Biochemist: The target is the HTH-type transcriptional regulator SarZ from Anaerostipes sp. 992a: MRKLYEKLIEPLQKEYGLRKIDMKLLYYLSKWDEKHNTAKDLNRLRMFTKGHISQSIHRMKEQKLVWILQDQEDRRYEHILLTEKAIGIVQELEKIHEKIRSITFQGISEEEIRFMVQIAEKINGNIEDSLNKYL

The starting design is a 69-residue minibinder: MSYREILRELREAIRIIDALFGTEPTPEQREALEELLRMAAARYVRDGREPSPLEALKVALDIYLEVVA

Computed backbone of the complex, before any changes:
């Protein structure tokens, strides 16, 4: 799955001159609202260093992919918002994620999924029961 | 479904996806996965929705790709 993801995003990265972190931050910002879209929120996730996030936001501002809006209730927080230019890139990212989901779950019914989850829960339960008994 | 029940289902889904990737996430990545699962569960509660097992796996896959891939 990692190699498939990387292979599918590479043309988009090259077309727009974006790094992997930029693509991931754009996708995150497309999915989450004002409760989760400040630099503080991104740093709290610990997916990337504060420095890398700051550099990415700076690059994307220069490319006019994001803009900054000061929080109306607490001026210390700044929201990172997508521009209209970024919407096209995000739409391509959505297509890539949808393609990976389609490939992953192709030919698998909801009943097969339900059964797999039940088996996983039973196995985990058996292991936990054994650990509690010290057997 | 409650927040805790939805979160439990998303956690089971992410565990299954993690096993399928065959790559062990770093401690920092595991913390990020957990935070995003909590955010997703809260959105389900806000919206008055609950995921099917398949939808939970699709959500978990998206979160896993975002953090680990």
């Amino acid at each position: 799955m990692r190699k498939l993801y990387e292979k599918l995003i590479e043309p988009l990265q090259k077309e727009y001159g974006l790094r992997k972190i930029d693509m991931k931050l754009l996708y995150y910002l497309s999915k989450w609202d004002e409760k989760h879209n400040t630099a503080k929120d991104l740093n709290r996730l610990r997916m990337f260093t504060k420095g890398h996030i700051s550099q990415s936001i700076h690059r994307m501002k220069e490319q006019k992919l994001v803009w900054i809006l000061q929080d109306q209730e607490d001026r210390r927080y700044e929201h990172i918002l997508l521009t209209e230019k970024a919407i096209g890139i995000v739409q391509e990212l959505e297509k890539i994620h949808e393609k990976i989901r389609s490939i992953t779950f192709q030919g698998i019914s909801e009943e097969e999924i339900r059964f797999m989850v039940q088996i996983a829960e039973k196995i985990n339960g058996n292991i936990e029961d054994s650990l509690n008994k010290y057997l | 479904m409650s927040y805790r029940e939805i979160l439990r289902e998303l956690r089971e889904a992410i565990r299954i996806i993690d096993a399928l990737f065959g790559t062990e996430p770093t401690p920092e990545q595991r913390e990020a996965l957990e935070e995003l699962l909590r955010m997703a569960a809260a959105r389900y509660v806000r919206d008055g929705r609950e995921p099917s097992p398949l939808e939970a796996l699709k959500v978990a896959l998206d979160i896993y790709l975002e953090v680990v891939a």

Where do they meet?

Structural biologist: The binder's helix 1 lies against target Met116, Val117 and Ala120, and helix 2 against target Tyr28, Trp32 and Leu45. Helix 3 runs along the target from His97 to Ile113 and also reaches its N-terminal region. All structures and binding effects here are computed, not measured.

Biochemist: Each candidate makes one binder substitution in the baseline, the best design so far. Does leucine 54 to lysine sacrifice binding strength?

Structural biologist: No, predicted strength is preserved. Leu54, on helix 3, rests against target Phe105, Glu110 and Ile113. Lysine gives up Phe105 but keeps the others. The baseline stands.

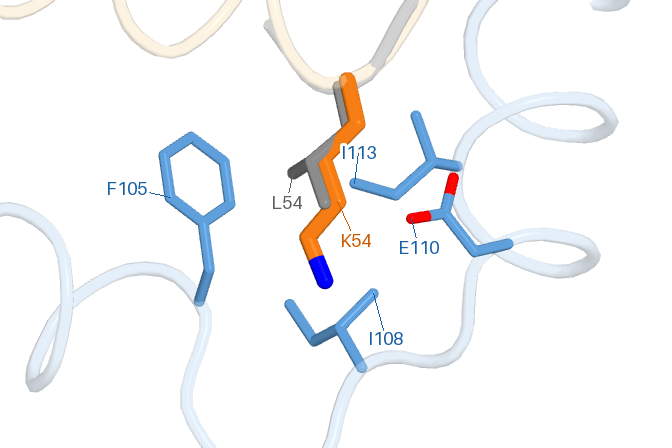
Leucine 54 to lysine, with the old side chain gray, the new one orange, and target Phe105, Ile108, Glu110 and Ile113 blue. Only one of the repeated predictions is pictured each time, with dashes for its possible hydrogen bonds; the description keeps to bonds found in a majority of the models.

Biochemist: Would aspartate 62 to lysine strengthen the binder's grip?

Structural biologist: No, the modelled grip is far weaker. Asp62, on helix 3, hydrogen-bonds to target His97 and forms a salt bridge with target Arg101. The lysine candidate cannot be placed reliably, but reversing the charge plausibly turns attraction into repulsion. Aspartate stays.

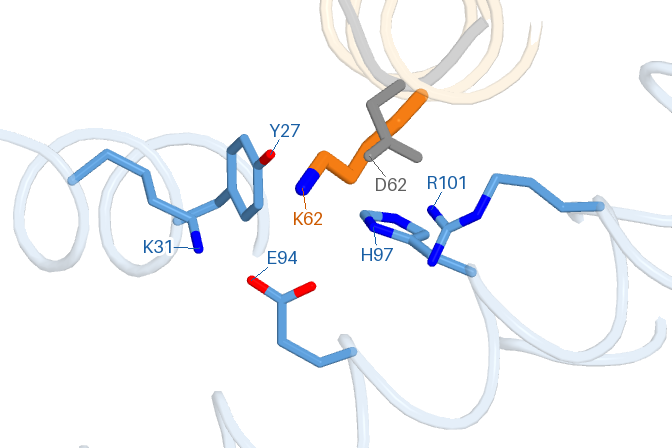
Aspartate 62 to lysine, near target Tyr27, His97 and Arg101.

Biochemist: So if I introduce leucine 54 to tyrosine, does binding go down?

Structural biologist: No, it is expected to hold steady. Tyrosine keeps leucine's partners and adds hydrogen bonds to the target backbone at Phe105 and Ile108. These bring no evident benefit, so leucine remains.

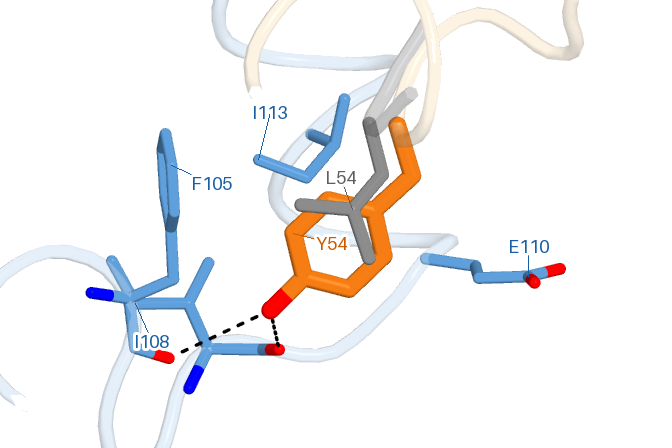
Leucine 54 to tyrosine, with target Phe105, Ile108, Glu110 and Ile113.

Biochemist: Does leucine 65 to phenylalanine strengthen binding?

Structural biologist: No, predicted binding gets weaker. Leu65, on helix 3, nestles among target Tyr5, His97 and Ile100. Phenylalanine loses His97 while gaining target Met1 and a backbone hydrogen bond to target Lys24, and binder Asp62 adds a hydrogen bond to target Tyr27. The rigid ring may fit poorly despite those gains. Leucine is retained.

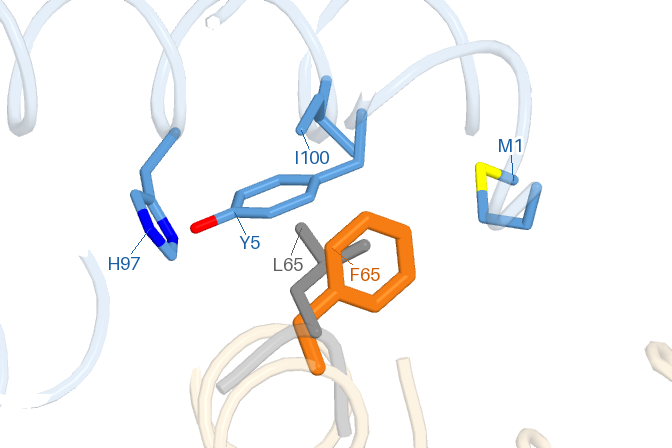
Leucine 65 to phenylalanine, among target Met1, Tyr5, His97 and Ile100.

Biochemist: If glutamate 31 to histidine were the only difference from the baseline, would binding remain the same?

Structural biologist: No, it is predicted to increase. Glu31, on helix 2, forms a salt bridge with target Arg46. Histidine instead lies against target Leu45 and Arg46 and hydrogen-bonds to the backbone of target Arg44. That closer fit seems worth more than the charge pair, and His31 joins the baseline.

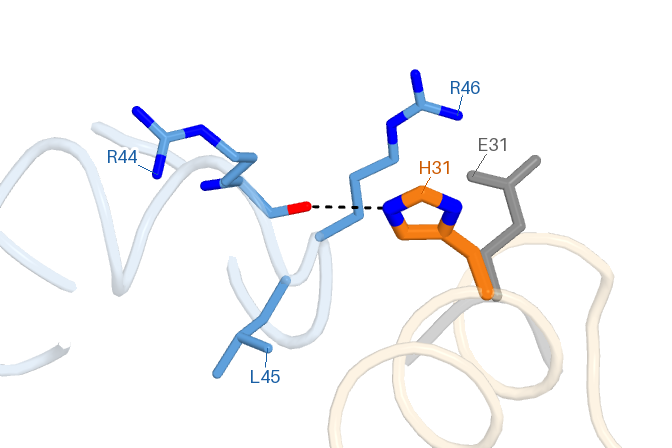
Glutamate 31 to histidine, beside target Arg44, Leu45 and Arg46.

Biochemist: Predict the direction in which leucine 20 to isoleucine shifts affinity.

Structural biologist: Neither direction; computed affinity is about unchanged. Neither residue at this helix 1 position makes lasting contact with the target. Elsewhere, a close approach between the negative charges of binder Glu12 and target Glu121 disappears, without apparent benefit. The baseline holds.

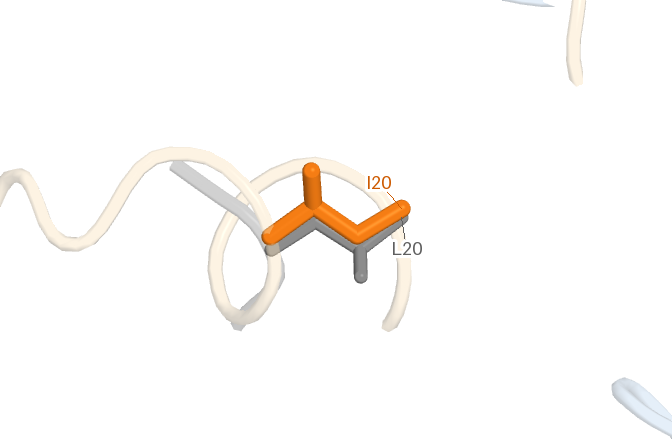
Leucine 20 to isoleucine, with no target residue close enough to draw.

Biochemist: Does histidine 31 to arginine sacrifice binding strength?

Structural biologist: Yes, the prediction is a loss of strength. Histidine's hydrogen bond and packing vanish, and arginine puts a positive charge beside target Arg46, which probably repels it. Binder Ala32 also loses touch with target Met47. His31 stays.

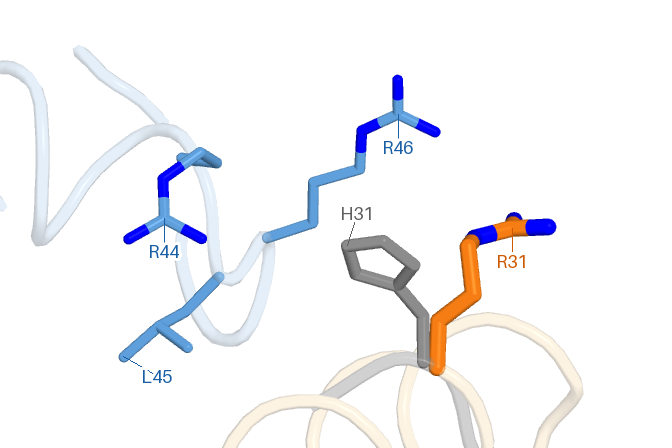
Histidine 31 to arginine, beside target Arg44, Leu45 and Arg46.

Biochemist: Would lysine 58 to arginine tighten the grip?

Structural biologist: No, modelled binding stays roughly where it is. Both residues reach from helix 3 to target Arg101 and Phe105, though arginine brings its like charge close to Arg101. Binder Phe21 gains contact with target Thr104, while binder Glu66 loses target Tyr27. These shifts may cancel, and lysine remains.

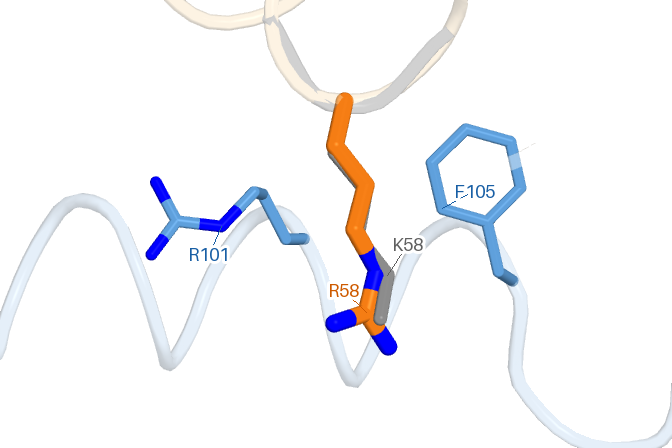
Lysine 58 to arginine, with target Arg101 and Phe105.

Biochemist: So if I change leucine 54 to threonine, does binding go down?

Structural biologist: No, it holds steady in the prediction. The smaller threonine loses target Phe105, still touches target Glu110 and Ile113, and hydrogen-bonds to that glutamate, perhaps compensating. It is not carried forward.

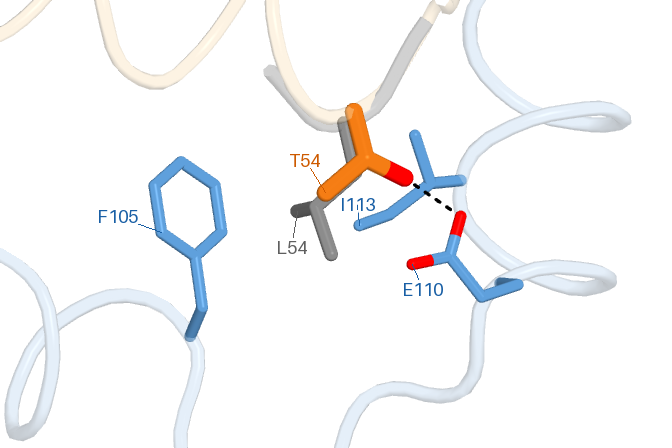
Leucine 54 to threonine, with target Phe105, Glu110 and Ile113.

Biochemist: Does leucine 54 to tryptophan strengthen binding?

Structural biologist: No, computed binding stays about the same. The large ring leans on target Phe105 and Ile113 but loses target Glu110. Extra bulk appears tolerated but unrewarded, so the baseline keeps leucine.

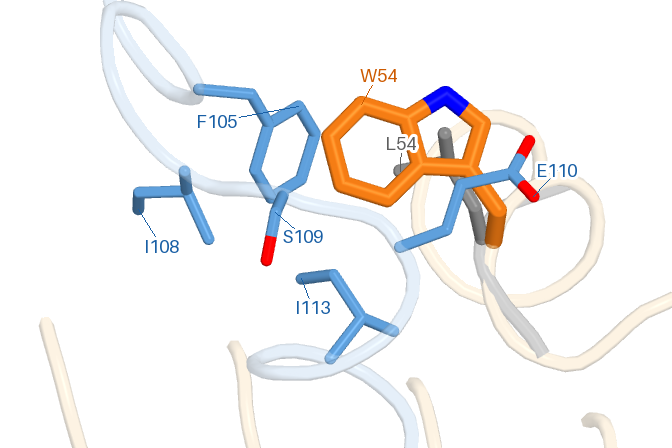
Leucine 54 to tryptophan, near target Phe105, Glu110 and Ile113.

Biochemist: If glutamate 66 to valine were the only difference, would binding remain the same?

Structural biologist: No, it is expected to increase. Glu66, late in helix 3, touches target Tyr27 and hydrogen-bonds through its backbone to target Lys24. Valine preserves both and adds target Met47. A compact nonpolar side chain probably suits those aromatic and methionine neighbours better than a carboxylate, which is costly to strip of water. Val66 joins His31 in the baseline.

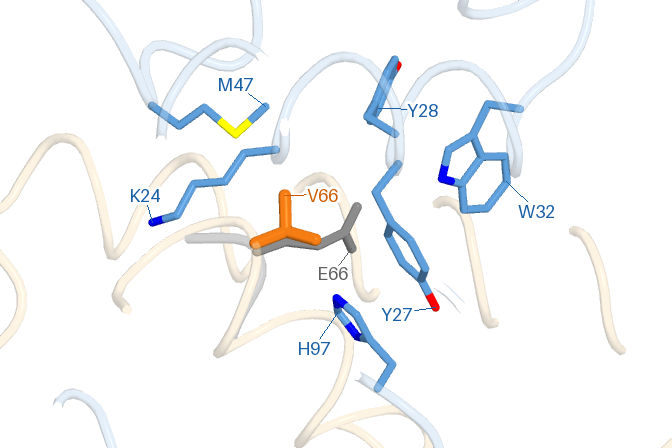
Glutamate 66 to valine, near target Lys24, Tyr27, Tyr28 and Met47.

Biochemist: Which way do you predict leucine 65 to methionine shifts affinity?

Structural biologist: Neither way; I expect little change. In this baseline, Leu65 touches target Met1, Tyr5, His97 and Ile100. Methionine, flexible and similarly greasy, keeps them all, though the backbone hydrogen bond to target Lys24 goes. Leucine stays.

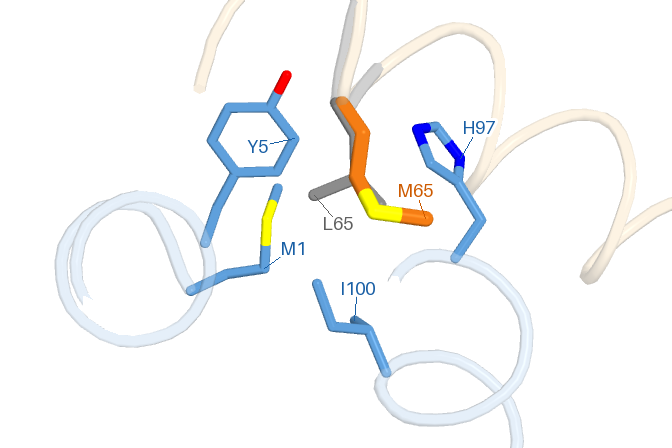
Leucine 65 to methionine, among target Met1, Tyr5, His97 and Ile100.

Biochemist: With binder Val66 in place, does leucine 54 to threonine sacrifice strength?

Structural biologist: No, predicted strength is preserved. Threonine now touches only target Ile113, losing target Phe105 and Glu110. With no hydrogen bond to compensate this time, those contacts look dispensable. The baseline is unchanged.

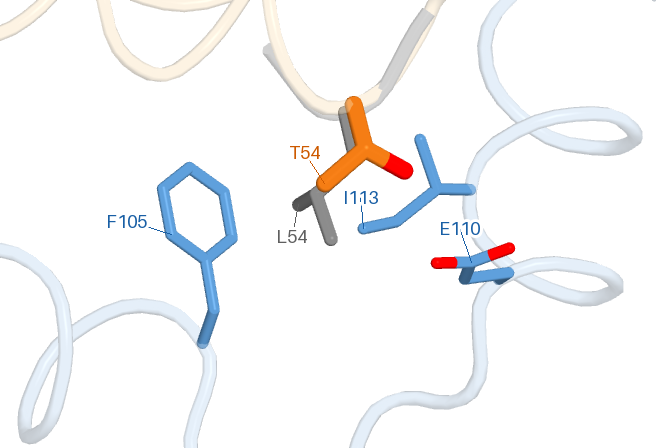
Leucine 54 to threonine, beside target Phe105, Glu110 and Ile113.

Biochemist: Would glutamate 12 to arginine strengthen the grip?

Structural biologist: No, modelled binding hardly moves. Glu12, on helix 1, touches target Ala120 and Glu121 and hydrogen-bonds to target Asn124. Arginine trades Ala120 and Asn124 for target Val117 and a salt bridge with Glu121. It looks like an even exchange, and glutamate remains.

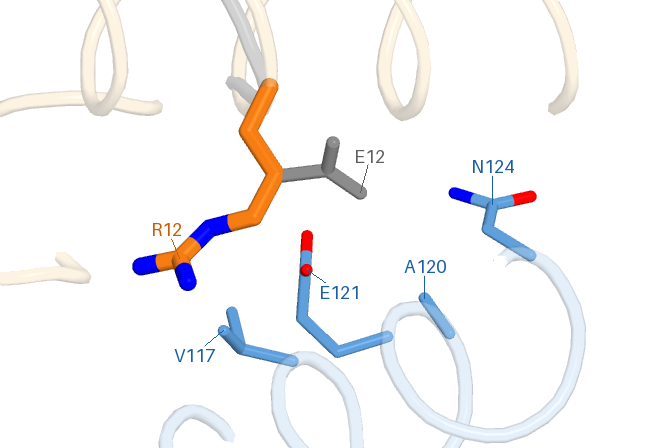
Glutamate 12 to arginine, with target Val117, Ala120, Glu121 and Asn124.

Biochemist: So if I introduce glutamate 28 to aspartate, does binding drop?

Structural biologist: No, it is predicted to hold. Glu28, on helix 2, only grazes target Leu45 and Arg46, whereas aspartate settles against Arg46 in a salt bridge. The contacts don't explain why that brings no gain. The baseline stands.

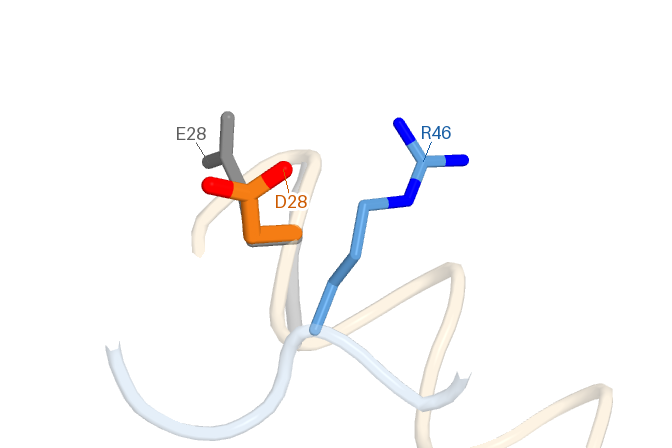
Glutamate 28 to aspartate, beside target Arg46.

Biochemist: Does leucine 65 to lysine strengthen binding?

Structural biologist: No, computed binding gets much weaker. Lysine still touches target Met1, Tyr5 and Ile100, and hydrogen-bonds to the Met1 backbone. But it loses target His97 and the backbone bond to target Lys24, and binder Ala69 parts from Tyr5. Placing a charge in this largely nonpolar pocket is probably expensive. Leucine is kept.

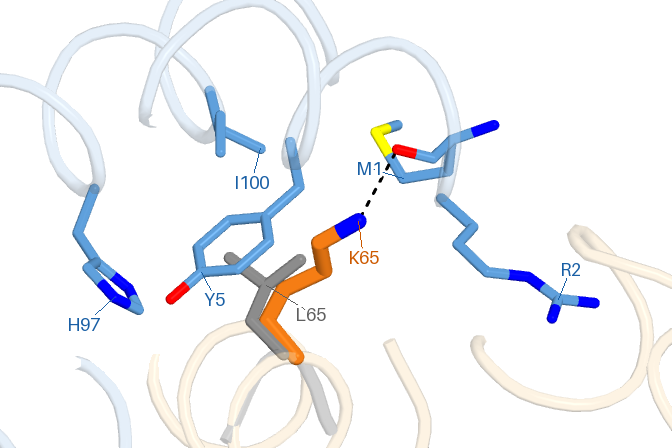
Leucine 65 to lysine, among target Met1, Tyr5, His97 and Ile100.

Biochemist: If glutamate 12 to tyrosine were the only difference, would binding remain the same?

Structural biologist: Yes, about the same by prediction. Tyrosine keeps only target Glu121, and binder Ile16 loses target Val117 and Ala120. Binder Glu9 also nears the like-charged Glu121. Possibly offsetting this, binder Phe21 meets target Arg2, and binder Ser52 hydrogen-bonds to target Glu110. The substitution is not adopted.

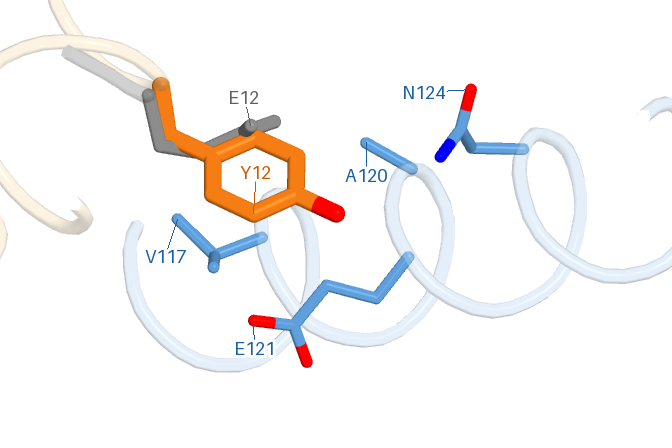
Glutamate 12 to tyrosine, with target Val117, Ala120, Glu121 and Asn124.

Biochemist: Which design comes out best overall?

Structural biologist: The one carrying glutamate 31 to histidine and glutamate 66 to valine. It is predicted to bind better than the start, with a confidently modelled interface: MSYREILRELREAIRIIDALFGTEPTPEQRHALEELLRMAAARYVRDGREPSPLEALKVALDIYLVVVA

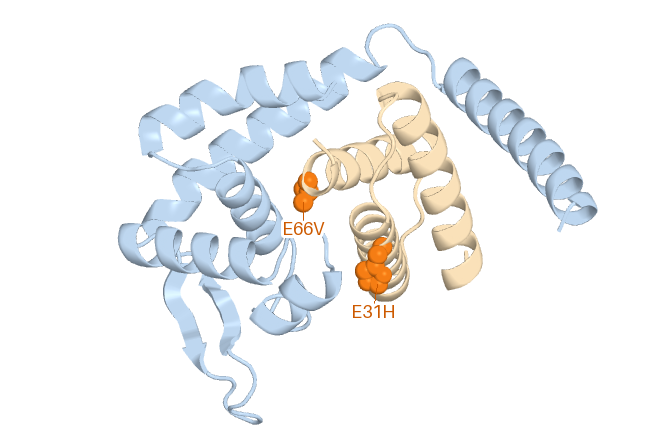
The final complex, with the target pale blue, the binder pale orange, and its substituted His31 and Val66 as orange spheres.

Biochemist: So what does this target want from a binder?

Structural biologist: On binder helix 3, the predictions favor aspartate at 62, facing target His97 and Arg101, leucine or methionine at 65, and the small, nonpolar valine at 66. On helix 2, they favor histidine at 31, which combines packing with a hydrogen bond to the target backbone. Binder Ile16, Leu36, Met39, Leu57 and Leu61 supply further nonpolar contact, though no candidate tests them.

Binder position 54 accepts varied side chains, and the substitutions at 12, 20, 28 and 58 make little difference, even when they add a salt bridge. The predictions argue against positive charge at 31 or 62, next to the target's arginines, and against lysine or a phenylalanine ring at 65.